# Editing a nanobody against a Geodermatophilaceae polyketide cyclase

A lone tryptophan marks the binding site, a surface of nonpolar strand residues, proline-rich loops and a helix bearing charged side chains. It belongs to a Geodermatophilaceae protein annotated as polyketide cyclase / dehydrase and lipid transport, of which the sequence may be one domain.

Target: MSSVTGTRELPERRDDVWRALAVLAPYCPVCDVSYVVTGSGRRTTFVAVPGRPEGEPPEGAPRGRIVEWVPGRVVVTSLELTPETWTTRIELADTPAGGTQVTLTITHETRAKGRLARLVHGRAARPMVAQTVESELDKVPAHVALVRGG

Starting nanobody: QVQLVESGGGLVQAGDSLTLSCAASGRTDIIKSVGWFRQHPGKEREFVASIWMSVILMYYADSVKGRFTISRDDVKNMVYLQMNSLKPEDTAVYYCAASRDSKVYMGAEQYDYWGQGTQVTVSS

The two are predicted to dock like this:
């Protein structure tokens, strides 16, 4: 099991940033991804599908769930990305200047059998995880702009 | 505009592992998804696995799920296919393909750019 963390500061208030990031939209134009959500609260599950939805999600589409939800502060999701499970934690904190610090952590664990295989696959996945942390953080201003404009 | 070059194919025995690589060059910024396909002798290309560029999502054909892993490295403009527990029925020419559309899944006709292919042969 391995984790990668990144941080960004934004001038927007924490509530505005929370509203922009703590959402599983039917379609997100920033990420070009759609979420098909079932349930509510801590029992929320979802399927992630690239692009705009057209009918039913493909069989085998990645499945996820909400693991933790602390309004305005923390959201944690788990996503099955065979052979790994990625647990994504977004944490928001106020900055002294009245803005928001966004901390994004992806913890990844390979479900392959055997301790050696799990270690090898986990190490091999780390560059992809690190690149994902940075790219998701780079999208945060666009997410906030979308919500403020709408 | 986009060039794709596969590498890593070869002759192996059943149960062995291989990693295929797909190197992308040219206008790689327009690529939204990358897929691996394979073609058995005398048959049409069949879907193996796909990965999306704007967000990490992966799909696998049932016949390879659990044995094959697709991954990518955006800094190197590489997509990989790790093939474990290889079987004689995995013998095929493997192709890397790329699409400018995120809504592509398993259909070969949905992919705009194709590599030349790399042969994988799995003997008993």
């Amino acid at each position: 099991m391995s984790s990668v963390t990144g941080t960004r500061e934004l001038p927007e208030r924490r509530d505005d940033v929370w509203r922009a990031l703590a959402v599983l939209a039917p379609y997100c134009p920033v990420c070009d991804v759609s979420y098909v959500v079932t349930g509510s609260g801590r029992r929320t599950t979802f399927v992630a599908v690239p692009g705009r939805p057209e009918g039913e999600p493909p069989e085998g589409a990645p499945r996820g769930r909400i693991v933790e939800w602390v309004p305005g502060r923390v959201v944690v999701t788990s996503l099955e990305l065979t052979p790994e499970t990625w647990t994504t934690r977004i944490e928001l904190a106020d900055t002294p200047a009245g803005g928001t610090q966004v901390t994004l952590t992806i913890t990844h664990e390979t479900r392959a059998k055997g301790r050696l295989a799990r270690l090898v696959h986990g190490r091999a996945a780390r560059p992809m995880v690190a690149q994902t942390v940075e790219s998701e953080l780079d999208k945060v201003p666009a997410h906030v702009a979308l919500v403020r404009g709408g | 505009q986009v060039q794709l070059v596969e590498s890593g194919g070869g002759l192996v025995q059943a149960g062995d592992s291989l990693t295929l690589s797909c190197a992308a060059s040219g206008r790689t910024d327009i690529i939204k998804s990358v897929g691996w396909f394979r073609q058995h002798p005398g048959k049409e290309r069949e879907f193996v696995a796909s990965i999306w560029m704007s967000v990490i999502l992966m799909y696998y054909a049932d016949s390879v799920k659990g044995r094959f892993t697709i991954s990518r490295d955006d800094v190197k403009n590489m997509v990989y296919l790790q093939m474990n527990s290889l079987k004689p029925e995995d013998t095929a020419v493997y192709y890397c393909a790329a699409s400018r559309d995120s809504k592509v899944y398993m259909g070969a006709e949905q992919y705009d750019y194709w590599g030349q292919g790399t042969q994988v042969t799995v003997s008993s």

All structures and binding outcomes here are computed, and none has been checked by experiment. Numbering is sequential along each chain, not by an antibody scheme. Each design is made from, and compared with, the incumbent, the best design so far.

## 1. Ser102 to Tyr

Binder Ser102, in CDR3, hydrogen-bonds to target Asp32 and rests against Pro50. With Tyr there, predicted affinity falls sharply, and the starting design remains the incumbent. No reliable binding geometry emerges. Tyrosine keeps a hydroxyl but carries it on a bulky ring, probably too far out to replace the serine's bond.

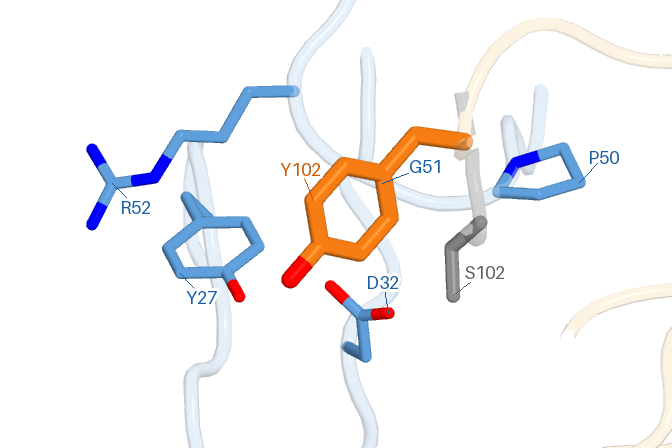
Ser102 to Tyr, with the old side chain gray, the new one orange, and target residues including Asp32 and Pro50 blue. The close-ups each come from a single predicted structure, whose polar contacts are dashed; the text goes by what most predictions agree on, which may be fewer bonds.

## 2. Tyr59 to Lys

In CDR2, binder Tyr59 lies against Pro58 and Ala61 of a target loop. The lysine variant is expected to be a much weaker binder and is dropped. Its placement is uncertain, but a flexible, charged chain plausibly covers these nonpolar residues less well than a flat ring.

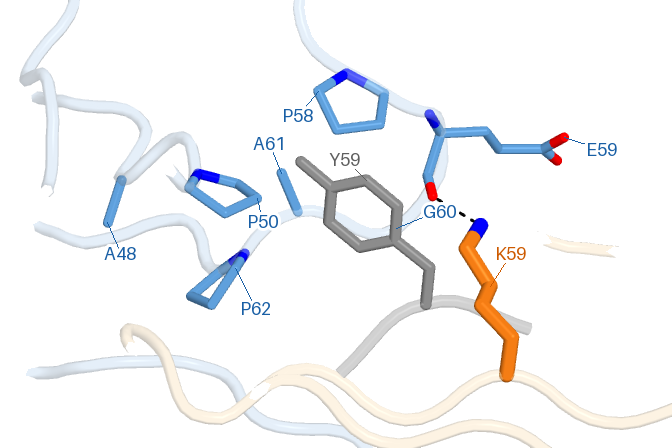
Tyr59 to Lys, near target Pro50, Pro58 and Ala61.

## 3. Ser102 to Trp

Tryptophan replaces the binder serine that meets target Asp32 and Pro50. The modelled interaction gets far weaker, so Ser102 stays. Again the complex cannot be modelled with confidence. Although an indole can stack on proline and donate a hydrogen bond, it may simply be too large here.

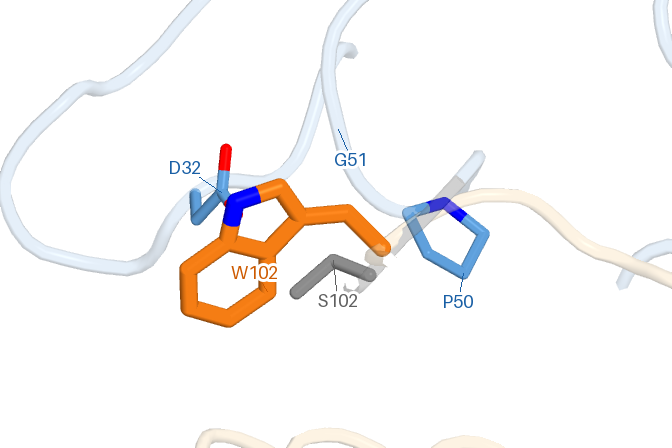
Ser102 to Trp, beside target Asp32, Pro50 and Gly51.

## 4. Ile56 to Val, Met58 to Leu and Tyr59 to Ile

In the binder's CDR2, Ile56 touches target Trp86, Met128 and Thr132, Met58 touches Leu81, and Tyr59 covers Pro58 and Ala61. Together the edits are expected to reduce affinity, and none is kept.

Leu58 and Ile59 retain their predecessors' partners, while Val56 no longer reaches target Thr132. Binder Val55, Leu57 and Arg72 gain contacts with target Cys31, Val33 and Met128, respectively. Smaller side chains may fill the interface less completely, but no single edit can be blamed.

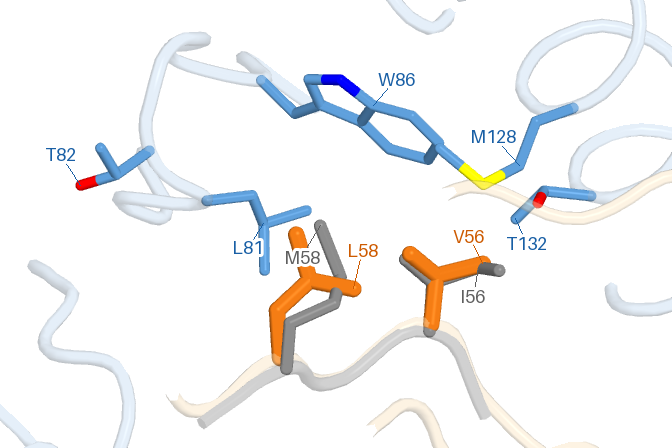
Ile56 to Val and Met58 to Leu, with target Leu81, Trp86, Met128 and Thr132.

## 5. Trp52 to Phe, Met53 to Lys and Ser99 to Asn

Binder Trp52, in CDR2, sits on target Pro50, whereas neighboring Met53 and CDR3's Ser99 make no lasting contact. Predicted affinity is essentially unchanged, and the incumbent stands.

Phe52 still meets Pro50, and Lys53 and Asn99 remain unengaged. Binder Tyr59 and Val104 gain contact with target Pro50, and Val104 takes over target Pro58 from Tyr105. A smaller ring appears tolerable at 52, though opposing effects could be cancelling.

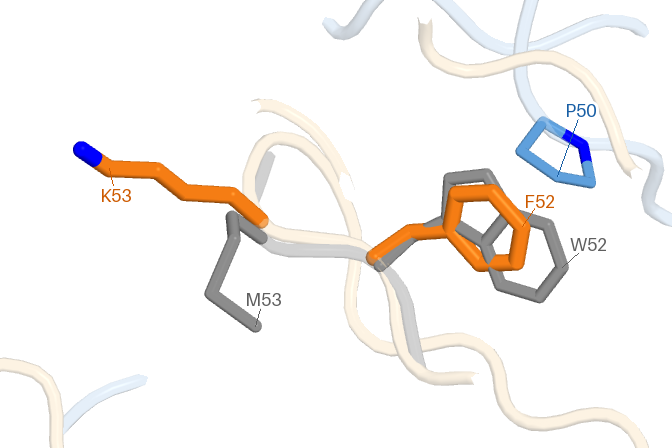
Trp52 to Phe and Met53 to Lys, with target Pro50.

## 6. Tyr59 to Val

Valine takes the place of the binder ring covering target Pro58 and Ala61. This is predicted to diminish binding greatly, and Tyr59 is retained. The model finds no dependable docking arrangement. Nonpolar character alone seems insufficient: isoleucine still reached the loop in design 4, whereas valine may be too short.

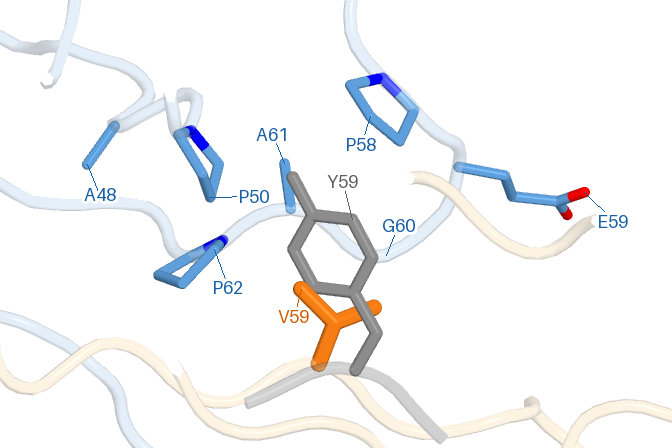
Tyr59 to Val, facing target Pro58, Ala61 and Pro62.

## 7. Ser102 to Lys

This edit puts a positive charge where binder Ser102 bonds to target Asp32 and touches Pro50. Predicted affinity falls steeply, leaving the incumbent in place. A salt bridge is conceivable, but no trustworthy structure results. As with both aromatic replacements, the likely problem is a side chain too large for the space.

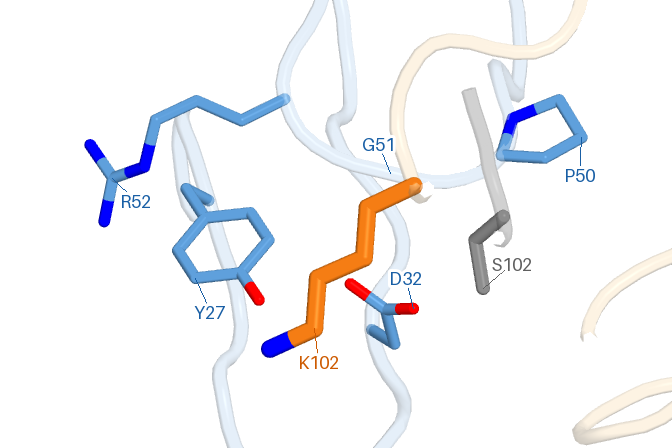
Ser102 to Lys, near target Asp32, Pro50 and Arg52.

## 8. Leu57 to Ser

Binder Leu57, in CDR2, nestles among target Ala48, Pro50 and Pro62. The modelled interaction gets weaker with serine, and the edit is discarded. The new contacts are uncertain, but a small polar residue would presumably leave this hydrophobic patch poorly filled.

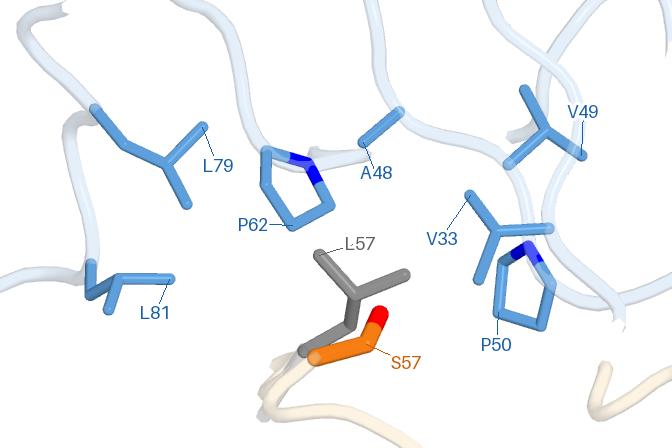
Leu57 to Ser, amid target Val33, Ala48, Pro50 and Pro62.

## 9. Met106 to Arg

Binder Met106 lies in CDR3 and has no persistent partner on the target. Arginine is expected to enhance affinity, and this design becomes the incumbent.

Arg106 makes no consistent contact either, although binder Asn84 gains a hydrogen bond to target His121. The contacts do not readily explain how this edit helps.

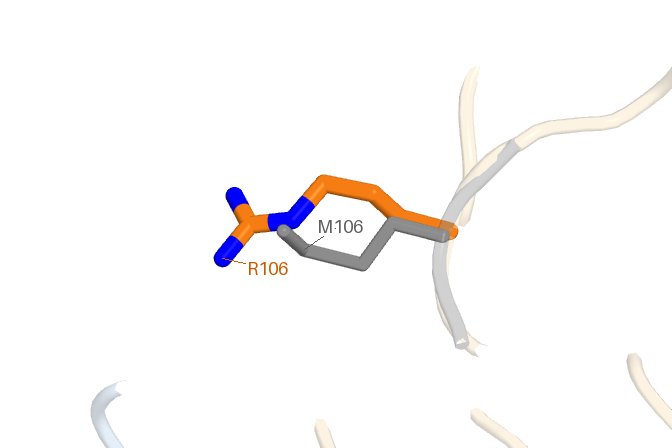
Met106 to Arg, with no target residue close enough to be drawn.

## 10. Ile51 to Tyr, Trp52 to Val and Ser102 to Phe

Binder Ile51, in CDR2, only grazes target Met128. Trp52 and Ser102 both touch target Pro50, and the serine also bonds to Asp32. The triple variant is expected to be a far weaker binder, so the incumbent holds.

It yields no credible bound structure. Phe102 fits the pattern of large residues failing at that position, but the other edits may also contribute.

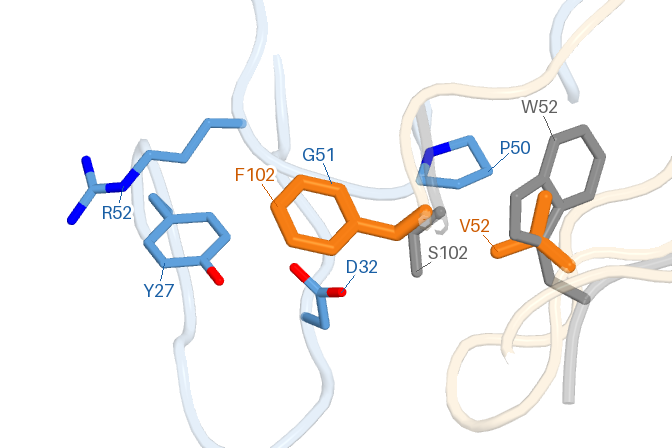
Ser102 to Phe and Trp52 to Val, laid onto the earlier design's pose near target Asp32 and Pro50.

## 11. Val55 to Lys, Ile56 to Pro and Asp101 to Glu

In CDR2, binder Val55 touches target Val33, and Ile56 meets Trp86, Met128 and Thr132. Asp101, in CDR3, has no regular partner. Predicted affinity rises, and all three edits enter the incumbent.

Lys55 lies along target Cys31 and Val33 and forms a salt bridge with Glu136 on the helix. Pro56 keeps the isoleucine's partners and may stiffen the loop, while Glu101 stays unengaged. Binder Trp52, Leu57 and Met58 gain target Asp32, Val33 and Met128, respectively, while Tyr59 loses target Glu59 and Tyr105 loses Pro58. The salt bridge is an attractive explanation, but this design alone cannot apportion credit.

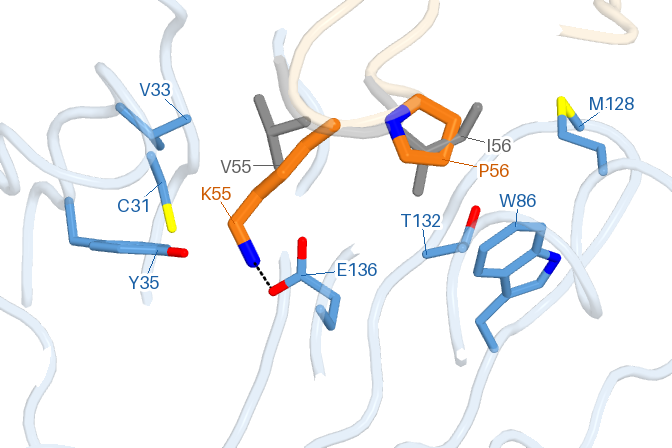
Ile56 to Pro and Val55 to Lys, with target Val33, Trp86, Met128 and Glu136.

## 12. Lys55 to Val

Binder Lys55, which touches target Cys31 and Val33 and pairs with Glu136, reverts to valine. The reversion is predicted to diminish binding, so lysine stays.

Val55 preserves both packing contacts but loses the salt bridge, and a new one between binder Lys32 and target Asp32 does not compensate. This isolates a contribution from Lys55, probably through its charge.

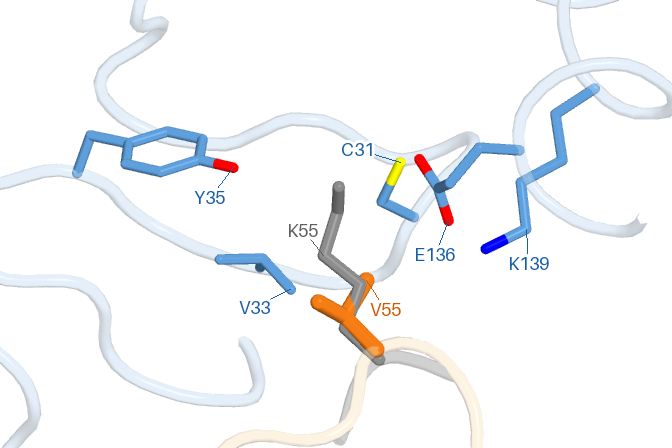
Lys55 to Val, with target Cys31, Val33 and Glu136.

## 13. Lys55 to His

Histidine replaces the binder lysine spanning target Cys31, Val33 and Glu136. Predicted affinity falls, and the incumbent is unchanged.

His55 merely brushes target Val33, Leu79 and Glu136. Binder Trp52, Met58 and Val104 also lose target Asp32, Met128 and Pro50, respectively. Shorter and mostly uncharged at neutral pH, histidine seems unable to supply either lysine's packing or its ion pair.

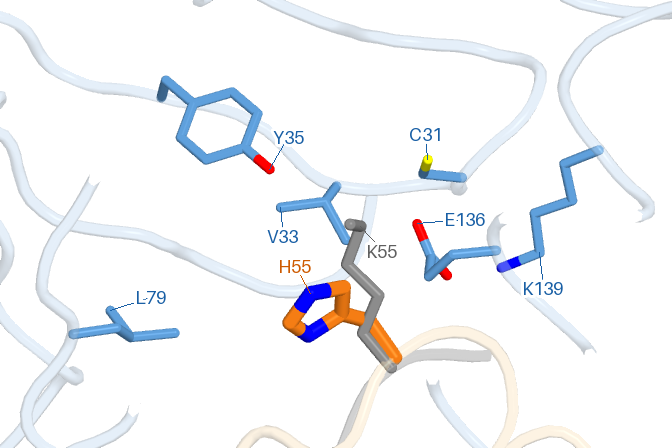
Lys55 to His, among target Val33, Leu79 and Glu136.

## 14. Lys55 to Asn

A neutral amide replaces binder Lys55, the partner of target Cys31, Val33 and Glu136. The modelled interaction gets weaker, and Lys55 is kept.

Asn55 touches target Val33 and hydrogen-bonds to the backbone of Cys31 and Asp32, while binder Ser54 loses its own bond to Cys31. Binder Trp52 and Met58 lose target Asp32 and Leu81, respectively, despite gains elsewhere at target Met128 and Gln131. All three replacements lack the Glu136 salt bridge, suggesting that it is what distinguishes lysine.

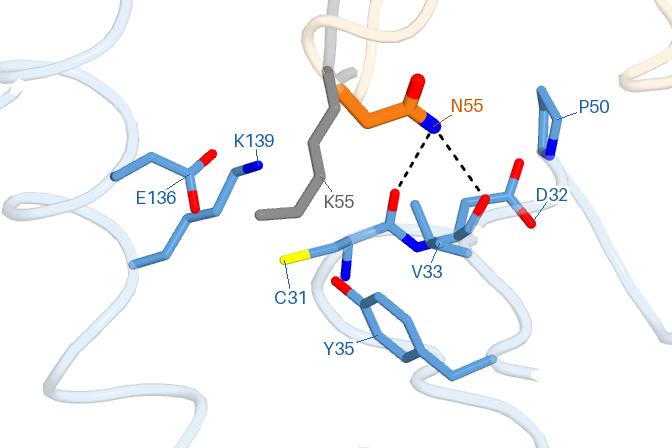
Lys55 to Asn, with target Cys31, Asp32, Val33 and Glu136.

## 15. Trp52 to Phe

Binder Trp52 now rests against target Asp32 and Pro50. Phenylalanine, introduced alone, is predicted to boost binding and is carried forward.

Phe52 keeps both partners and adds target Val33, so the smaller ring may seat more closely. The same edit brought no net gain in design 5, where accompanying edits or the earlier CDR2 sequence may have masked a benefit.

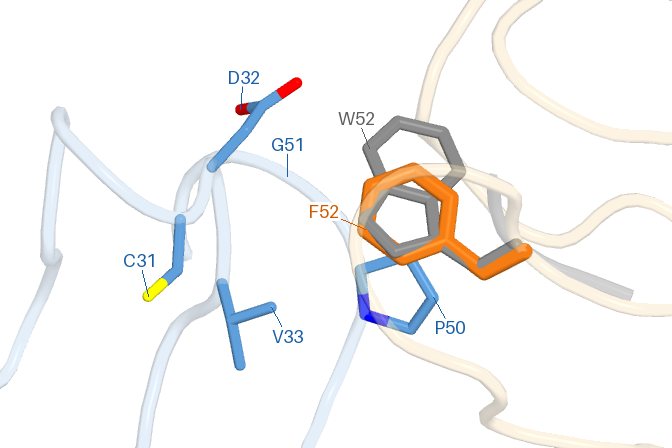
Trp52 to Phe, beside target Asp32, Val33 and Pro50.

## The resulting design and the target's preferences

Design 15 is the best overall, combining Phe52, Lys55, Pro56, Glu101 and Arg106. It is expected to be a much stronger binder than the starting nanobody, and its interface is modelled with confidence.

Final nanobody: QVQLVESGGGLVQAGDSLTLSCAASGRTDIIKSVGWFRQHPGKEREFVASIFMSKPLMYYADSVKGRFTISRDDVKNMVYLQMNSLKPEDTAVYYCAASRESKVYRGAEQYDYWGQGTQVTVSS

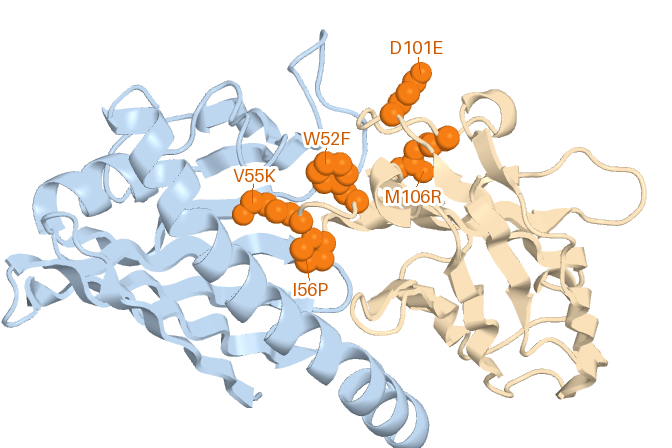
The final complex, with the target pale blue, the binder pale orange and side chains that differ from the start as orange spheres.

The predictions favor a largely nonpolar CDR2 at the center of the interface. Phe52 and Leu57 cover target Val33 and Pro50, Tyr59 spreads over Pro50 and the Pro58 loop, Pro56 meets Trp86, and Met58 meets Leu81 and Met128. Position 55 does best with a long, positive side chain that reaches target Glu136.

In CDR3, they favor a small hydrogen-bonding residue at 102, facing target Asp32, and arginine over methionine at 106, which in the final model bonds to the backbone of target Glu59. Other contacts are present but untested: binder Ser54 with target Cys31 and Lys139, Lys103 with Glu54, and framework residues with Thr82, Pro83, Met128 and Gln131.

The predictions argue against enlarging binder Ser102, removing the ring at 59, placing a small polar residue at 57, or giving up the charge at 55.